# Reading a minibinder's interface with a DUF1858 protein

The target is a DUF1858 domain-containing protein from Candidatus Pacearchaeota archaeon: MVGKLITKDTILMEAIEKYPGIAVVLTGYGLHCVGCHFSNMDTIKSGAKIHGLSDEEIEFMLKDVNKIALESVKNKKLDE

The starting design is an 81-residue minibinder: SRRLERDIRLLLTQLEVLLRIARRRRNRRLVFDAYARAIERVAERHGMSPYQIMALIFRRISDDEIREFFLEFVRSYARRQ

The predicted pose of the binder on its target:
Amino acid sequence: MVGKLITKDTILMEAIEKYPGIAVVLTGYGLHCVGCHFSNMDTIKSGAKIHGLSDEEIEFMLKDVNKIALESVKNKKLDE
Amino acid sequence: SRRLERDIRLLLTQLEVLLRIARRRRNRRLVFDAYARAIERVAERHGMSPYQIMALIFRRISDDEIREFFLEFVRSYARRQ
Repeated sequence: MVGKLITKDTILMEAIEKYPGIAVVLTGYGLHCVGCHFSNMDTIKSGAKIHGLSDEEIEFMLKDVNKIALESVKNKKLDE
Repeated sequence: SRRLERDIRLLLTQLEVLLRIARRRRNRRLVFDAYARAIERVAERHGMSPYQIMALIFRRISDDEIREFFLEFVRSYARRQ
């Protein structure tokens, strides 16, 4: 349960910049992050709501993106 | 190399996550498109073909359900050419 690197209030585009590997997960949930119409101020929650995700789906998505972010941190030699 | 190995491990974790998403949502096309782009990015980074990356992923899959999902993806990818 440890390692909440990304929360519902994290700025969406900042999360993708820091953890590029989460883009595949976000796209899987219907958030097309590359070329997306998100503003620089959209959070994970606000971006997900724009695409019709329920609060429950947002929680699943947060767990999934954090799994990817944690794997990325464990695997990289500190380019972040 | 260690960098390639790390990239393959990340692709495996992404595959596991995408299987869960595909079970919850009914649109496998979105999931497969997203995974194809991730694989192609790693392939480009390392000067390899996407199919070489897929072979490296396949070797590391131990779970039958994940393996079948991955094979479904590979068939989908091959049809697109």

The binder's first helix lies across a site that offers nonpolar surface at target Val24, Val25 and Ile68, an aromatic ring at Tyr29, and charges at Glu57, Asp64, Lys67 and Glu71. Its second helix approaches target Val24 and Thr27.

All structures and outcomes here are computed predictions, and none has been tested by experiment. Each variant makes replacements in the running best, which at first is the starting design.

## The first helix and its surroundings

Q: Binder Arg6 rests against target Asn75, while binder Leu30, on the second helix, grazes target Thr27, Gly30 and His32. Suppose R6S+L30F is introduced: what happens to binding?

A: Probably little change, and the starting design stays. Ser6 keeps the contact with target Asn75 and adds a backbone hydrogen bond to it, while Phe30 leans on target His32. Together, these new contacts bring no clear predicted benefit.

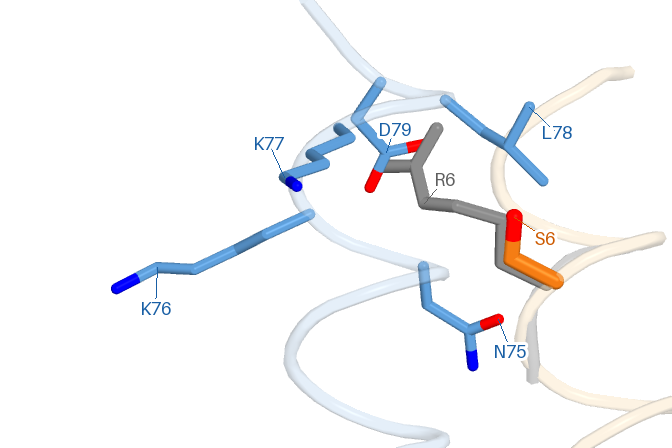
R6S, with the old side chain gray, the new one orange, and target Asn75, Leu78, Asp79 and their neighbours blue. Only one of the repeated predictions is pictured each time, with dashes for its possible hydrogen bonds; the text goes by what most predictions agree on, which may be fewer bonds.

Q: Binder Gln14 hydrogen-bonds to the backbone of target Gly21 and touches target Val24 and Ile68. Would you expect Q14Y to destabilise the complex?

A: No, the complex is likely stabilised, and Q14Y is carried forward. Tyr14 preserves those interactions and also lies against target Gly21. Glycine has no side chain, so it plausibly leaves room for a broad ring that can still hydrogen-bond. This seems to outweigh two lost contacts, binder Leu10 with target Glu71 and binder Ala34 with target Val24.

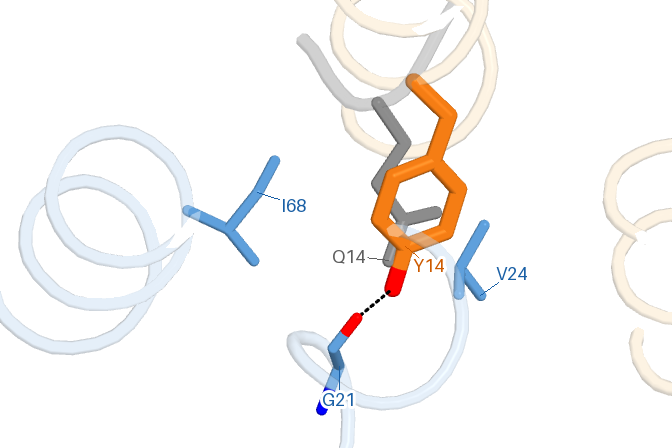
Q14Y beside target Gly21, Val24 and Ile68.

Q: Binder Arg25 lies against target Tyr29 and forms a salt bridge with target Glu57. Could you say whether R25H is likely to hurt the interaction?

A: Yes, it likely hurts a great deal, and Arg25 stays. The variant cannot be placed reliably on the target. Histidine is shorter than arginine and mostly uncharged, so it probably cannot sustain the salt bridge.

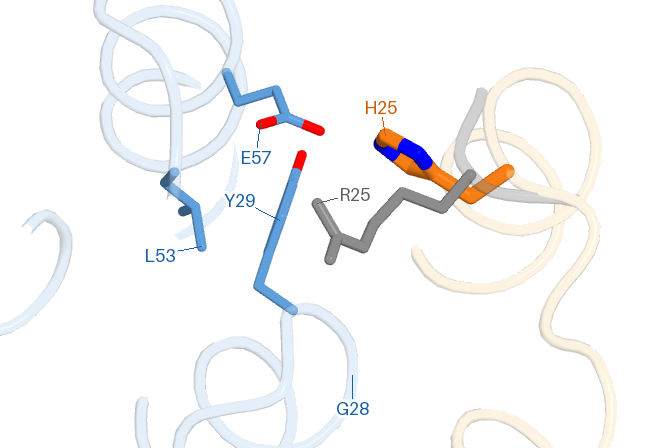
R25H laid onto the earlier design's pose, near target Tyr29, Leu53 and Glu57.

Q: Binder Thr13 contacts target Lys67 and Ile68. Can you tell whether T13L damages the interface?

A: It likely benefits binding, and T13L joins the running best. Leu13 sits against target Ile68 and Glu71. A larger nonpolar side chain may cover the isoleucine and the carbon stem of the glutamate better than small, polar threonine does.

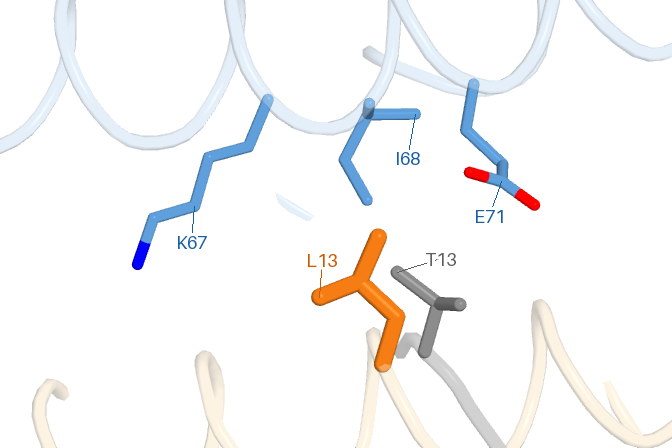
T13L with target Lys67, Ile68 and Glu71.

## Facing target Gly28 and Tyr29

Q: Binder Arg9 forms a salt bridge with target Glu71, and binder Ile21 rests on target Gly28 and Tyr29. Does R9D+I21V damage binding?

A: It does; predicted binding suffers badly, and the pair is dropped. No dependable bound arrangement emerges. Asp9 would put a negative charge near target Glu71, and Val21 offers less nonpolar surface, but this variant cannot separate the two effects.

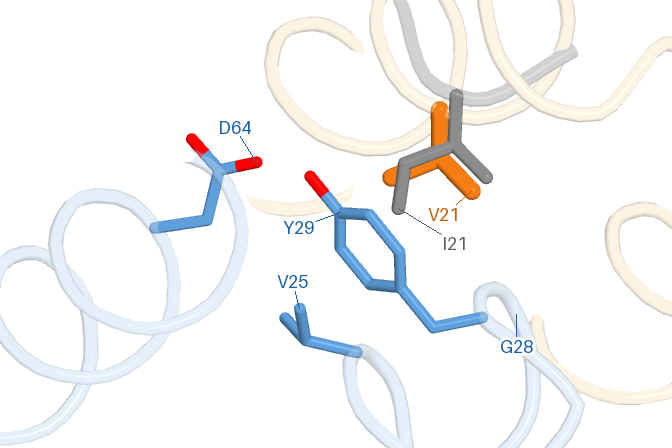
I21V near target Val25, Gly28, Tyr29 and Asp64.

Q: Binder Ile21 meets target Gly28 and Tyr29, while binder Ala34 touches target Thr27. Is the I21E+A34L variant a weaker or stronger partner?

A: Far weaker, the prediction suggests, so neither replacement is kept. The binder's position becomes uncertain. Burying a charge at position 21 could be costly, and leucine could crowd the space that alanine fits; either might be enough.

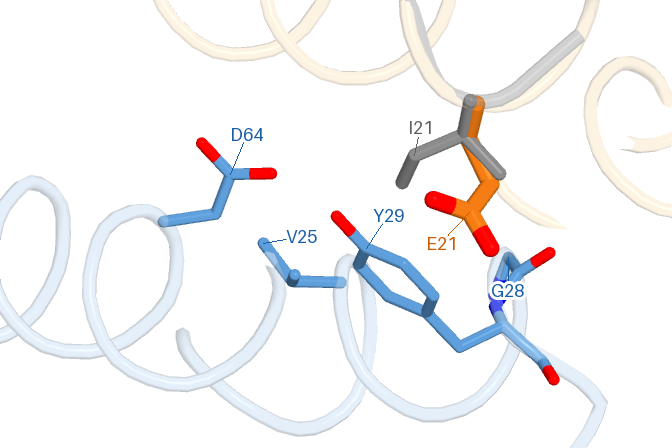
I21E superimposed on the earlier design's pose, with target Val25, Gly28, Tyr29 and Asp64.

Q: Binder Leu18 only brushes target Val24 and Gly28, a helical turn from where binder Ile21 meets target Gly28 and Tyr29. Suppose L18E+I21L is introduced: what happens to binding?

A: It probably weakens sharply, and the running best stands. There is no trustworthy pose from which to read contacts. Glu18 may bring charge too near a nonpolar patch, or the different branching of Leu21 may spoil the fit.

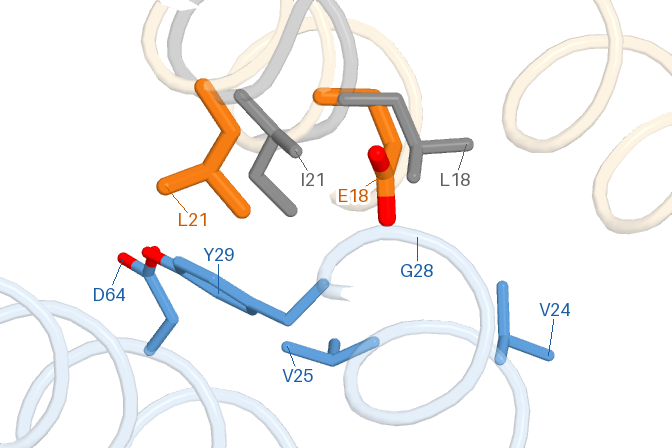
L18E+I21L laid onto the earlier design's pose, facing target Val24, Val25, Gly28 and Tyr29.

## The edges at target His32 and Asp79

Q: In the running best, binder Leu30 rests against target His32. Would you expect L30A to destabilise the complex?

A: Yes, the complex is likely destabilised, so Leu30 remains. Ala30 loses target His32 and only skims target Thr27 and Gly28, although binder Ala34 regains target Val24. A methyl group is probably too short to reach the loop histidine.

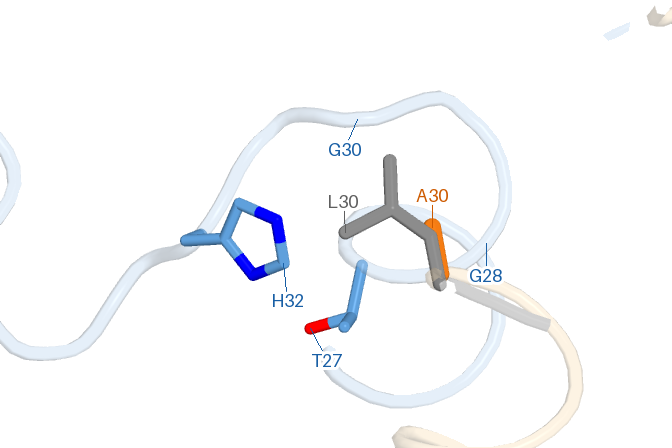
L30A with target Thr27, Gly28, Gly30 and His32.

Q: Binder Arg6 touches target Asn75 and now also forms a salt bridge with target Asp79; binder Ala34 contacts target Thr27. Could you say whether R6E+A34V is likely to hurt the interaction?

A: Yes, it likely hurts severely, and both replacements are discarded. The model finds no convincing placement. Glu6 would turn attraction to target Asp79 into repulsion, and branched Val34 may crowd target Thr27, but their shares of the loss are unknown.

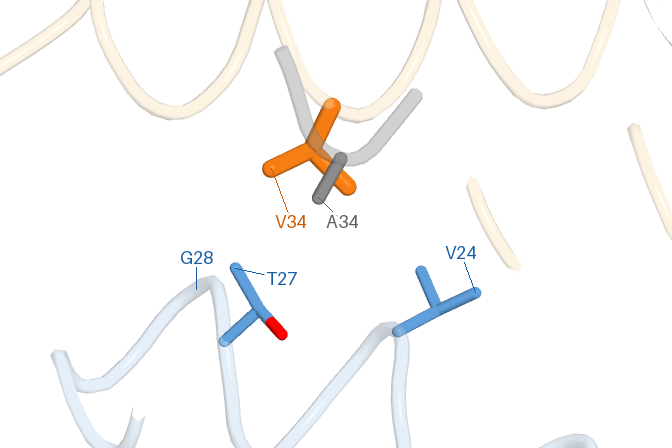
A34V beside target Val24, Thr27 and Gly28.

Q: With binder Arg6 still engaging target Asn75 and Asp79, can you tell whether R6Q alone damages the interface?

A: Binding likely suffers greatly, and Arg6 is retained. Gln6 still touches target Asn75, but offers target Asp79 a hydrogen bond in place of the salt bridge, suggesting that charge matters here. The earlier R6S+L30F may be tolerated because the starting design has no such bridge to lose.

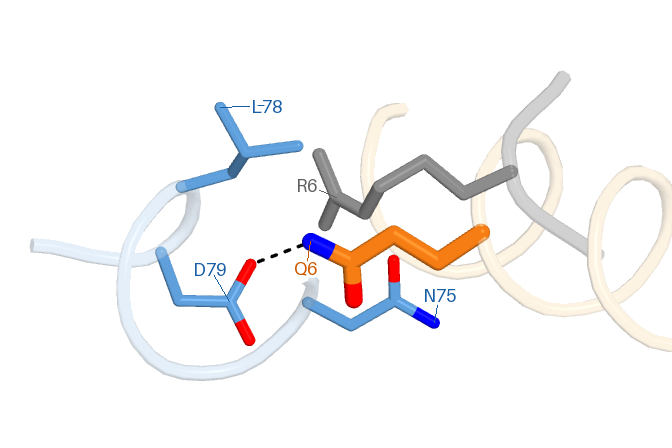
R6Q with target Asn75, Leu78 and Asp79.

Q: Binder Leu30 contacts target His32, and binder Ala38 scarcely reaches target Val24. Does L30H+A38V damage binding?

A: It does; modelled binding falls steeply, and the pair is set aside. His30 touches target Gly30 and hydrogen-bonds to target His32. Binder Val38 and Leu18 meet target Val24, and binder Ile21 gains target Val25.

However, binder Tyr14 loses both its hydrogen bond and its packing with target Gly21, and binder Val17 loses target Val25. The replacements on the second helix may shift the first, trading valuable contacts for less useful ones.

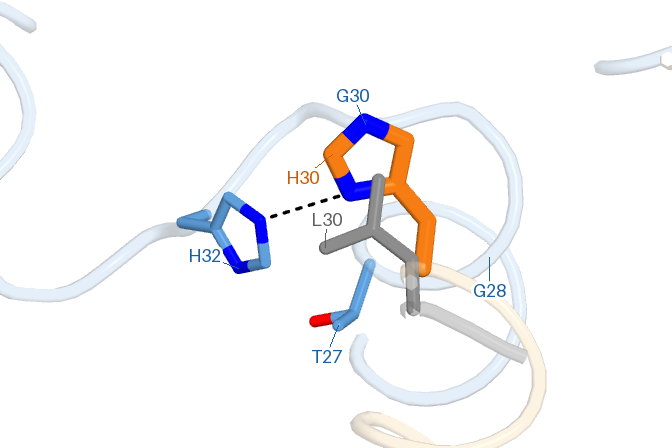
L30H near target Thr27, Gly28, Gly30 and His32.

## Between target Gly21 and Tyr29

Q: Binder Arg25 lies along target Tyr29, hydrogen-bonds to its backbone and pairs with target Glu57; binder Ala34 touches target Thr27. Is R25Y+A34L a weaker or stronger partner?

A: Much weaker in the prediction, leaving the running best unchanged. How this variant would sit is unresolved. Tyrosine cannot supply arginine's positive charge, a plausible cause, though the bulk of Leu34 may also contribute.

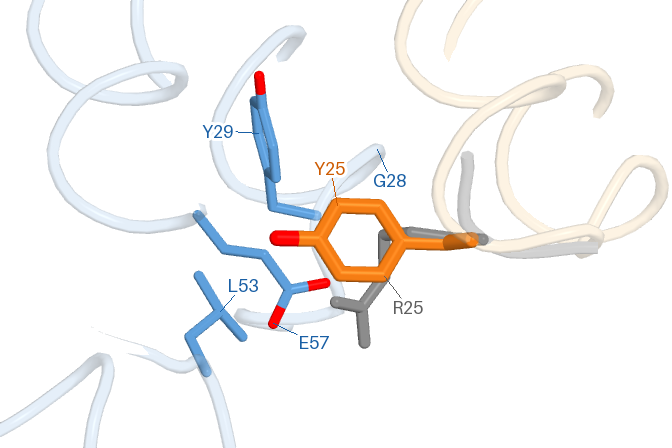
R25Y placed on the earlier design's pose, with target Tyr29, Leu53 and Glu57.

Q: Binder Ile21 sits against target Gly28 and Tyr29. Would you expect I21V by itself to destabilise the complex?

A: Yes, it is likely destabilised, and this variant is not adopted. Val21 touches the same target residues, so the contacts do not explain the loss. With one carbon fewer, it may fill the space less snugly.

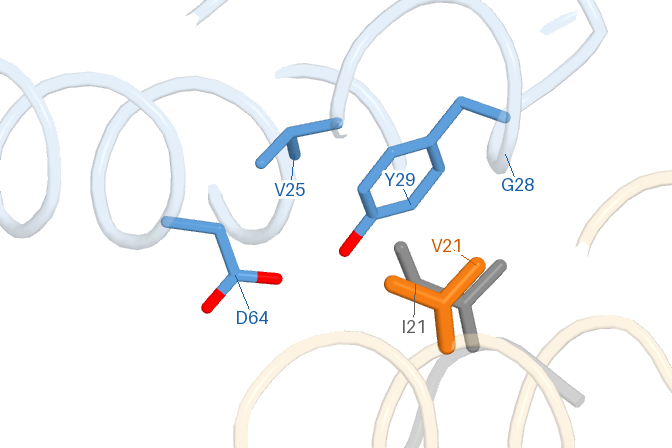
I21V facing target Val25, Gly28, Tyr29 and Asp64.

Q: Binder Arg9 pairs with target Glu71, while binder Tyr14 covers target Gly21, Val24 and Ile68 and hydrogen-bonds to the glycine's backbone. Could you say whether R9L+Y14M is likely to hurt the interaction?

A: Yes, it likely does, so Arg9 and Tyr14 stay. Leu9 makes no lasting contact with the target. Met14 keeps target Gly21 and Ile68 but loses the hydrogen bond and target Val24, which binder Leu18 and Ala34 now touch. Losing either the salt bridge or the tyrosine's interactions could explain the decline.

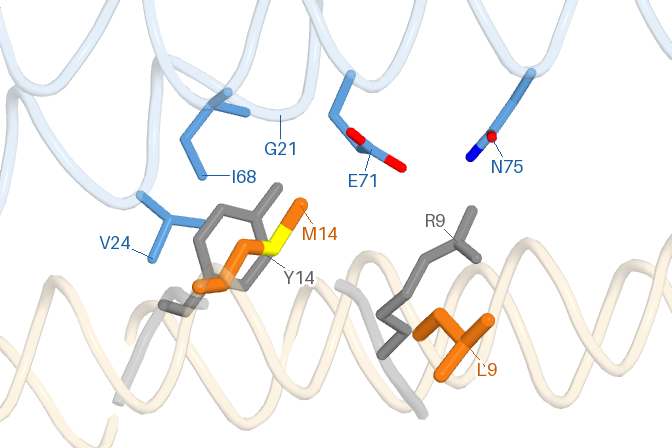
R9L+Y14M with target Gly21, Val24, Ile68 and Glu71.

Q: Binder Arg25 links target Tyr29 and its backbone with target Glu57. Can you tell whether R25A damages the interface?

A: Binding likely suffers heavily, and Arg25 again stays. No reliable docking is found. Alanine is unlikely to crowd anything, so the simplest reading across histidine, tyrosine and alanine is that this position needs arginine's reach and charge.

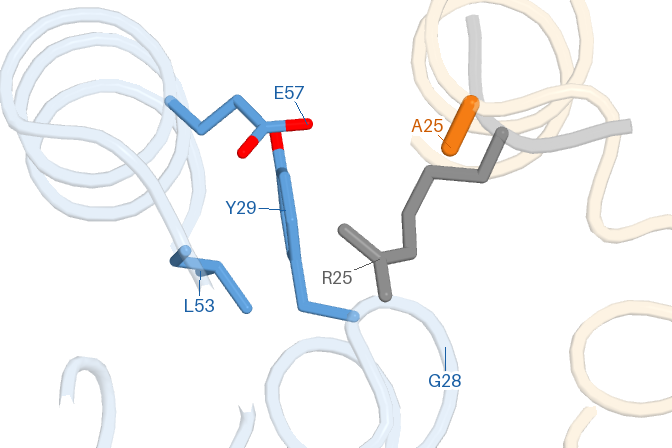
R25A overlaid on the earlier design's pose, beside target Tyr29, Leu53 and Glu57.

Q: Binder Val17 touches target Val25 and Asp64, one turn from binder Ile21 on target Gly28 and Tyr29. Does V17I+I21V damage binding?

A: It doesn't; predicted binding improves, and both replacements enter the running best. Ile17 keeps its partners and adds target Lys67 and Ile68, while Val21 retains target Gly28 and Tyr29. Binder Tyr14 also gains target Val25, and binder Ala38 settles against target Val24.

Because I21V alone is unfavourable in the same background, the gain points to V17I, whose extra carbon probably fills space between the target's helices. Whether Val21 helps once Ile17 is present is untested.

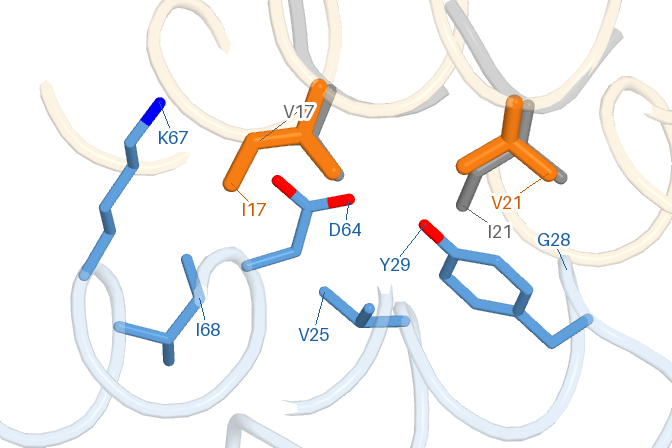
V17I+I21V among target Val25, Gly28, Tyr29, Asp64, Lys67 and Ile68.

## The margins at target Thr27 and Glu71

Q: Binder Arg37 just grazes target Thr27, and binder Tyr51, on the third helix, has no persistent target contact. Is R37M+Y51F a weaker or stronger partner?

A: Stronger, by prediction, and both are carried forward. Met37 still only skims target Thr27, and Phe51 makes no consistent contact, so the interface does not explain the gain. Both replacements are less polar and might alter the binder's own packing, but neither can be credited separately.

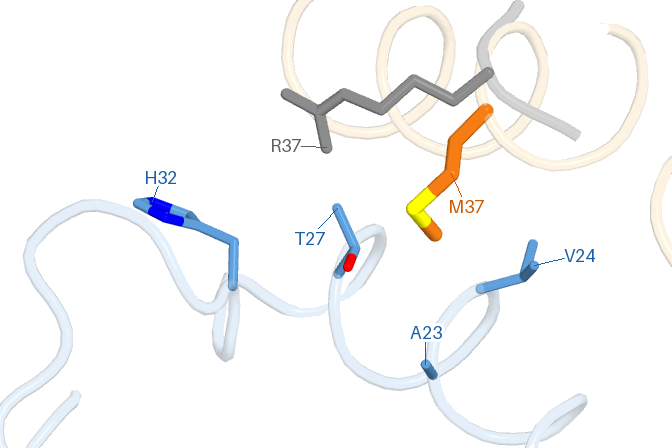
R37M near target Ala23, Val24, Thr27 and His32.

Q: Binder Leu10 lightly brushes target Ile68 and Glu71. Suppose L10M is introduced: what happens to binding?

A: Probably very little, and Leu10 is kept. Met10 makes fuller contact with both target residues, but the cost of ordering its flexible side chain may offset that gain.

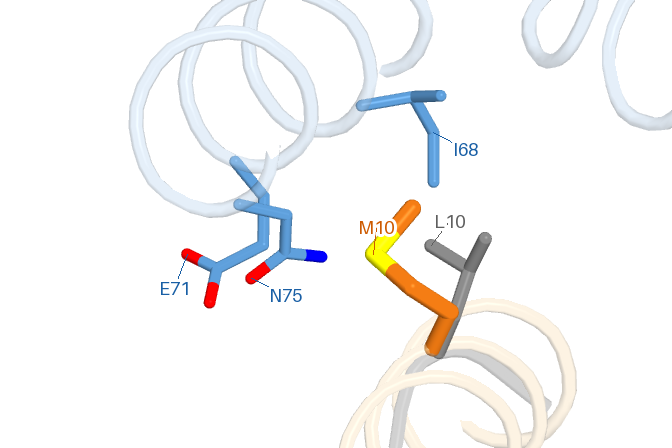
L10M with target Ile68, Glu71 and Asn75.

## The interface as a whole

The overall best design carries T13L+Q14Y+V17I+I21V+R37M+Y51F. It is predicted to be a far better partner than the starting design, with a confidently modelled interface.

Its sequence is: SRRLERDIRLLLLYLEILLRVARRRRNRRLVFDAYAMAIERVAERHGMSPFQIMALIFRRISDDEIREFFLEFVRSYARRQ

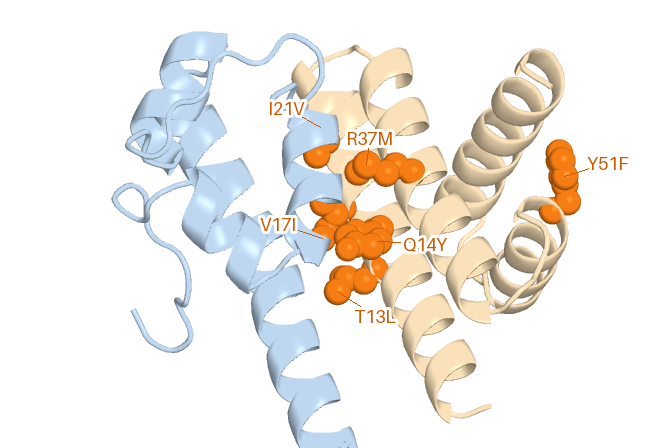
The whole final complex, with the target pale blue, the binder pale orange and side chains that differ from the start as orange spheres.

The predictions favor a nonpolar stripe along the binder's first helix: Leu13 against target Ile68 and Glu71, Tyr14 covering target Gly21 and hydrogen-bonding to its backbone, and Ile17 spanning target Val25 and Ile68. A branched nonpolar residue at position 21 continues the stripe to target Tyr29, with valine favored only alongside Ile17.

They also favor long, positive side chains at both ends, with Arg6 reaching target Asp79 and Arg25 reaching target Glu57 and Tyr29. Binder Arg20 and Arg24 form salt bridges with target Asp64, though no variant tests them. On the second helix, position 30 appears to suit a sizeable nonpolar residue, and Met37 is favored together with the third helix's Phe51.

The predictions argue against removing the charge at binder position 25, breaking the salt bridge at 6, or trimming 30 to alanine. More tentatively, since the evidence comes from paired replacements, they disfavor acidic residues at 9, 18 or 21, extra bulk at 34 or 38, and changes that cost Tyr14 its hold on target Gly21.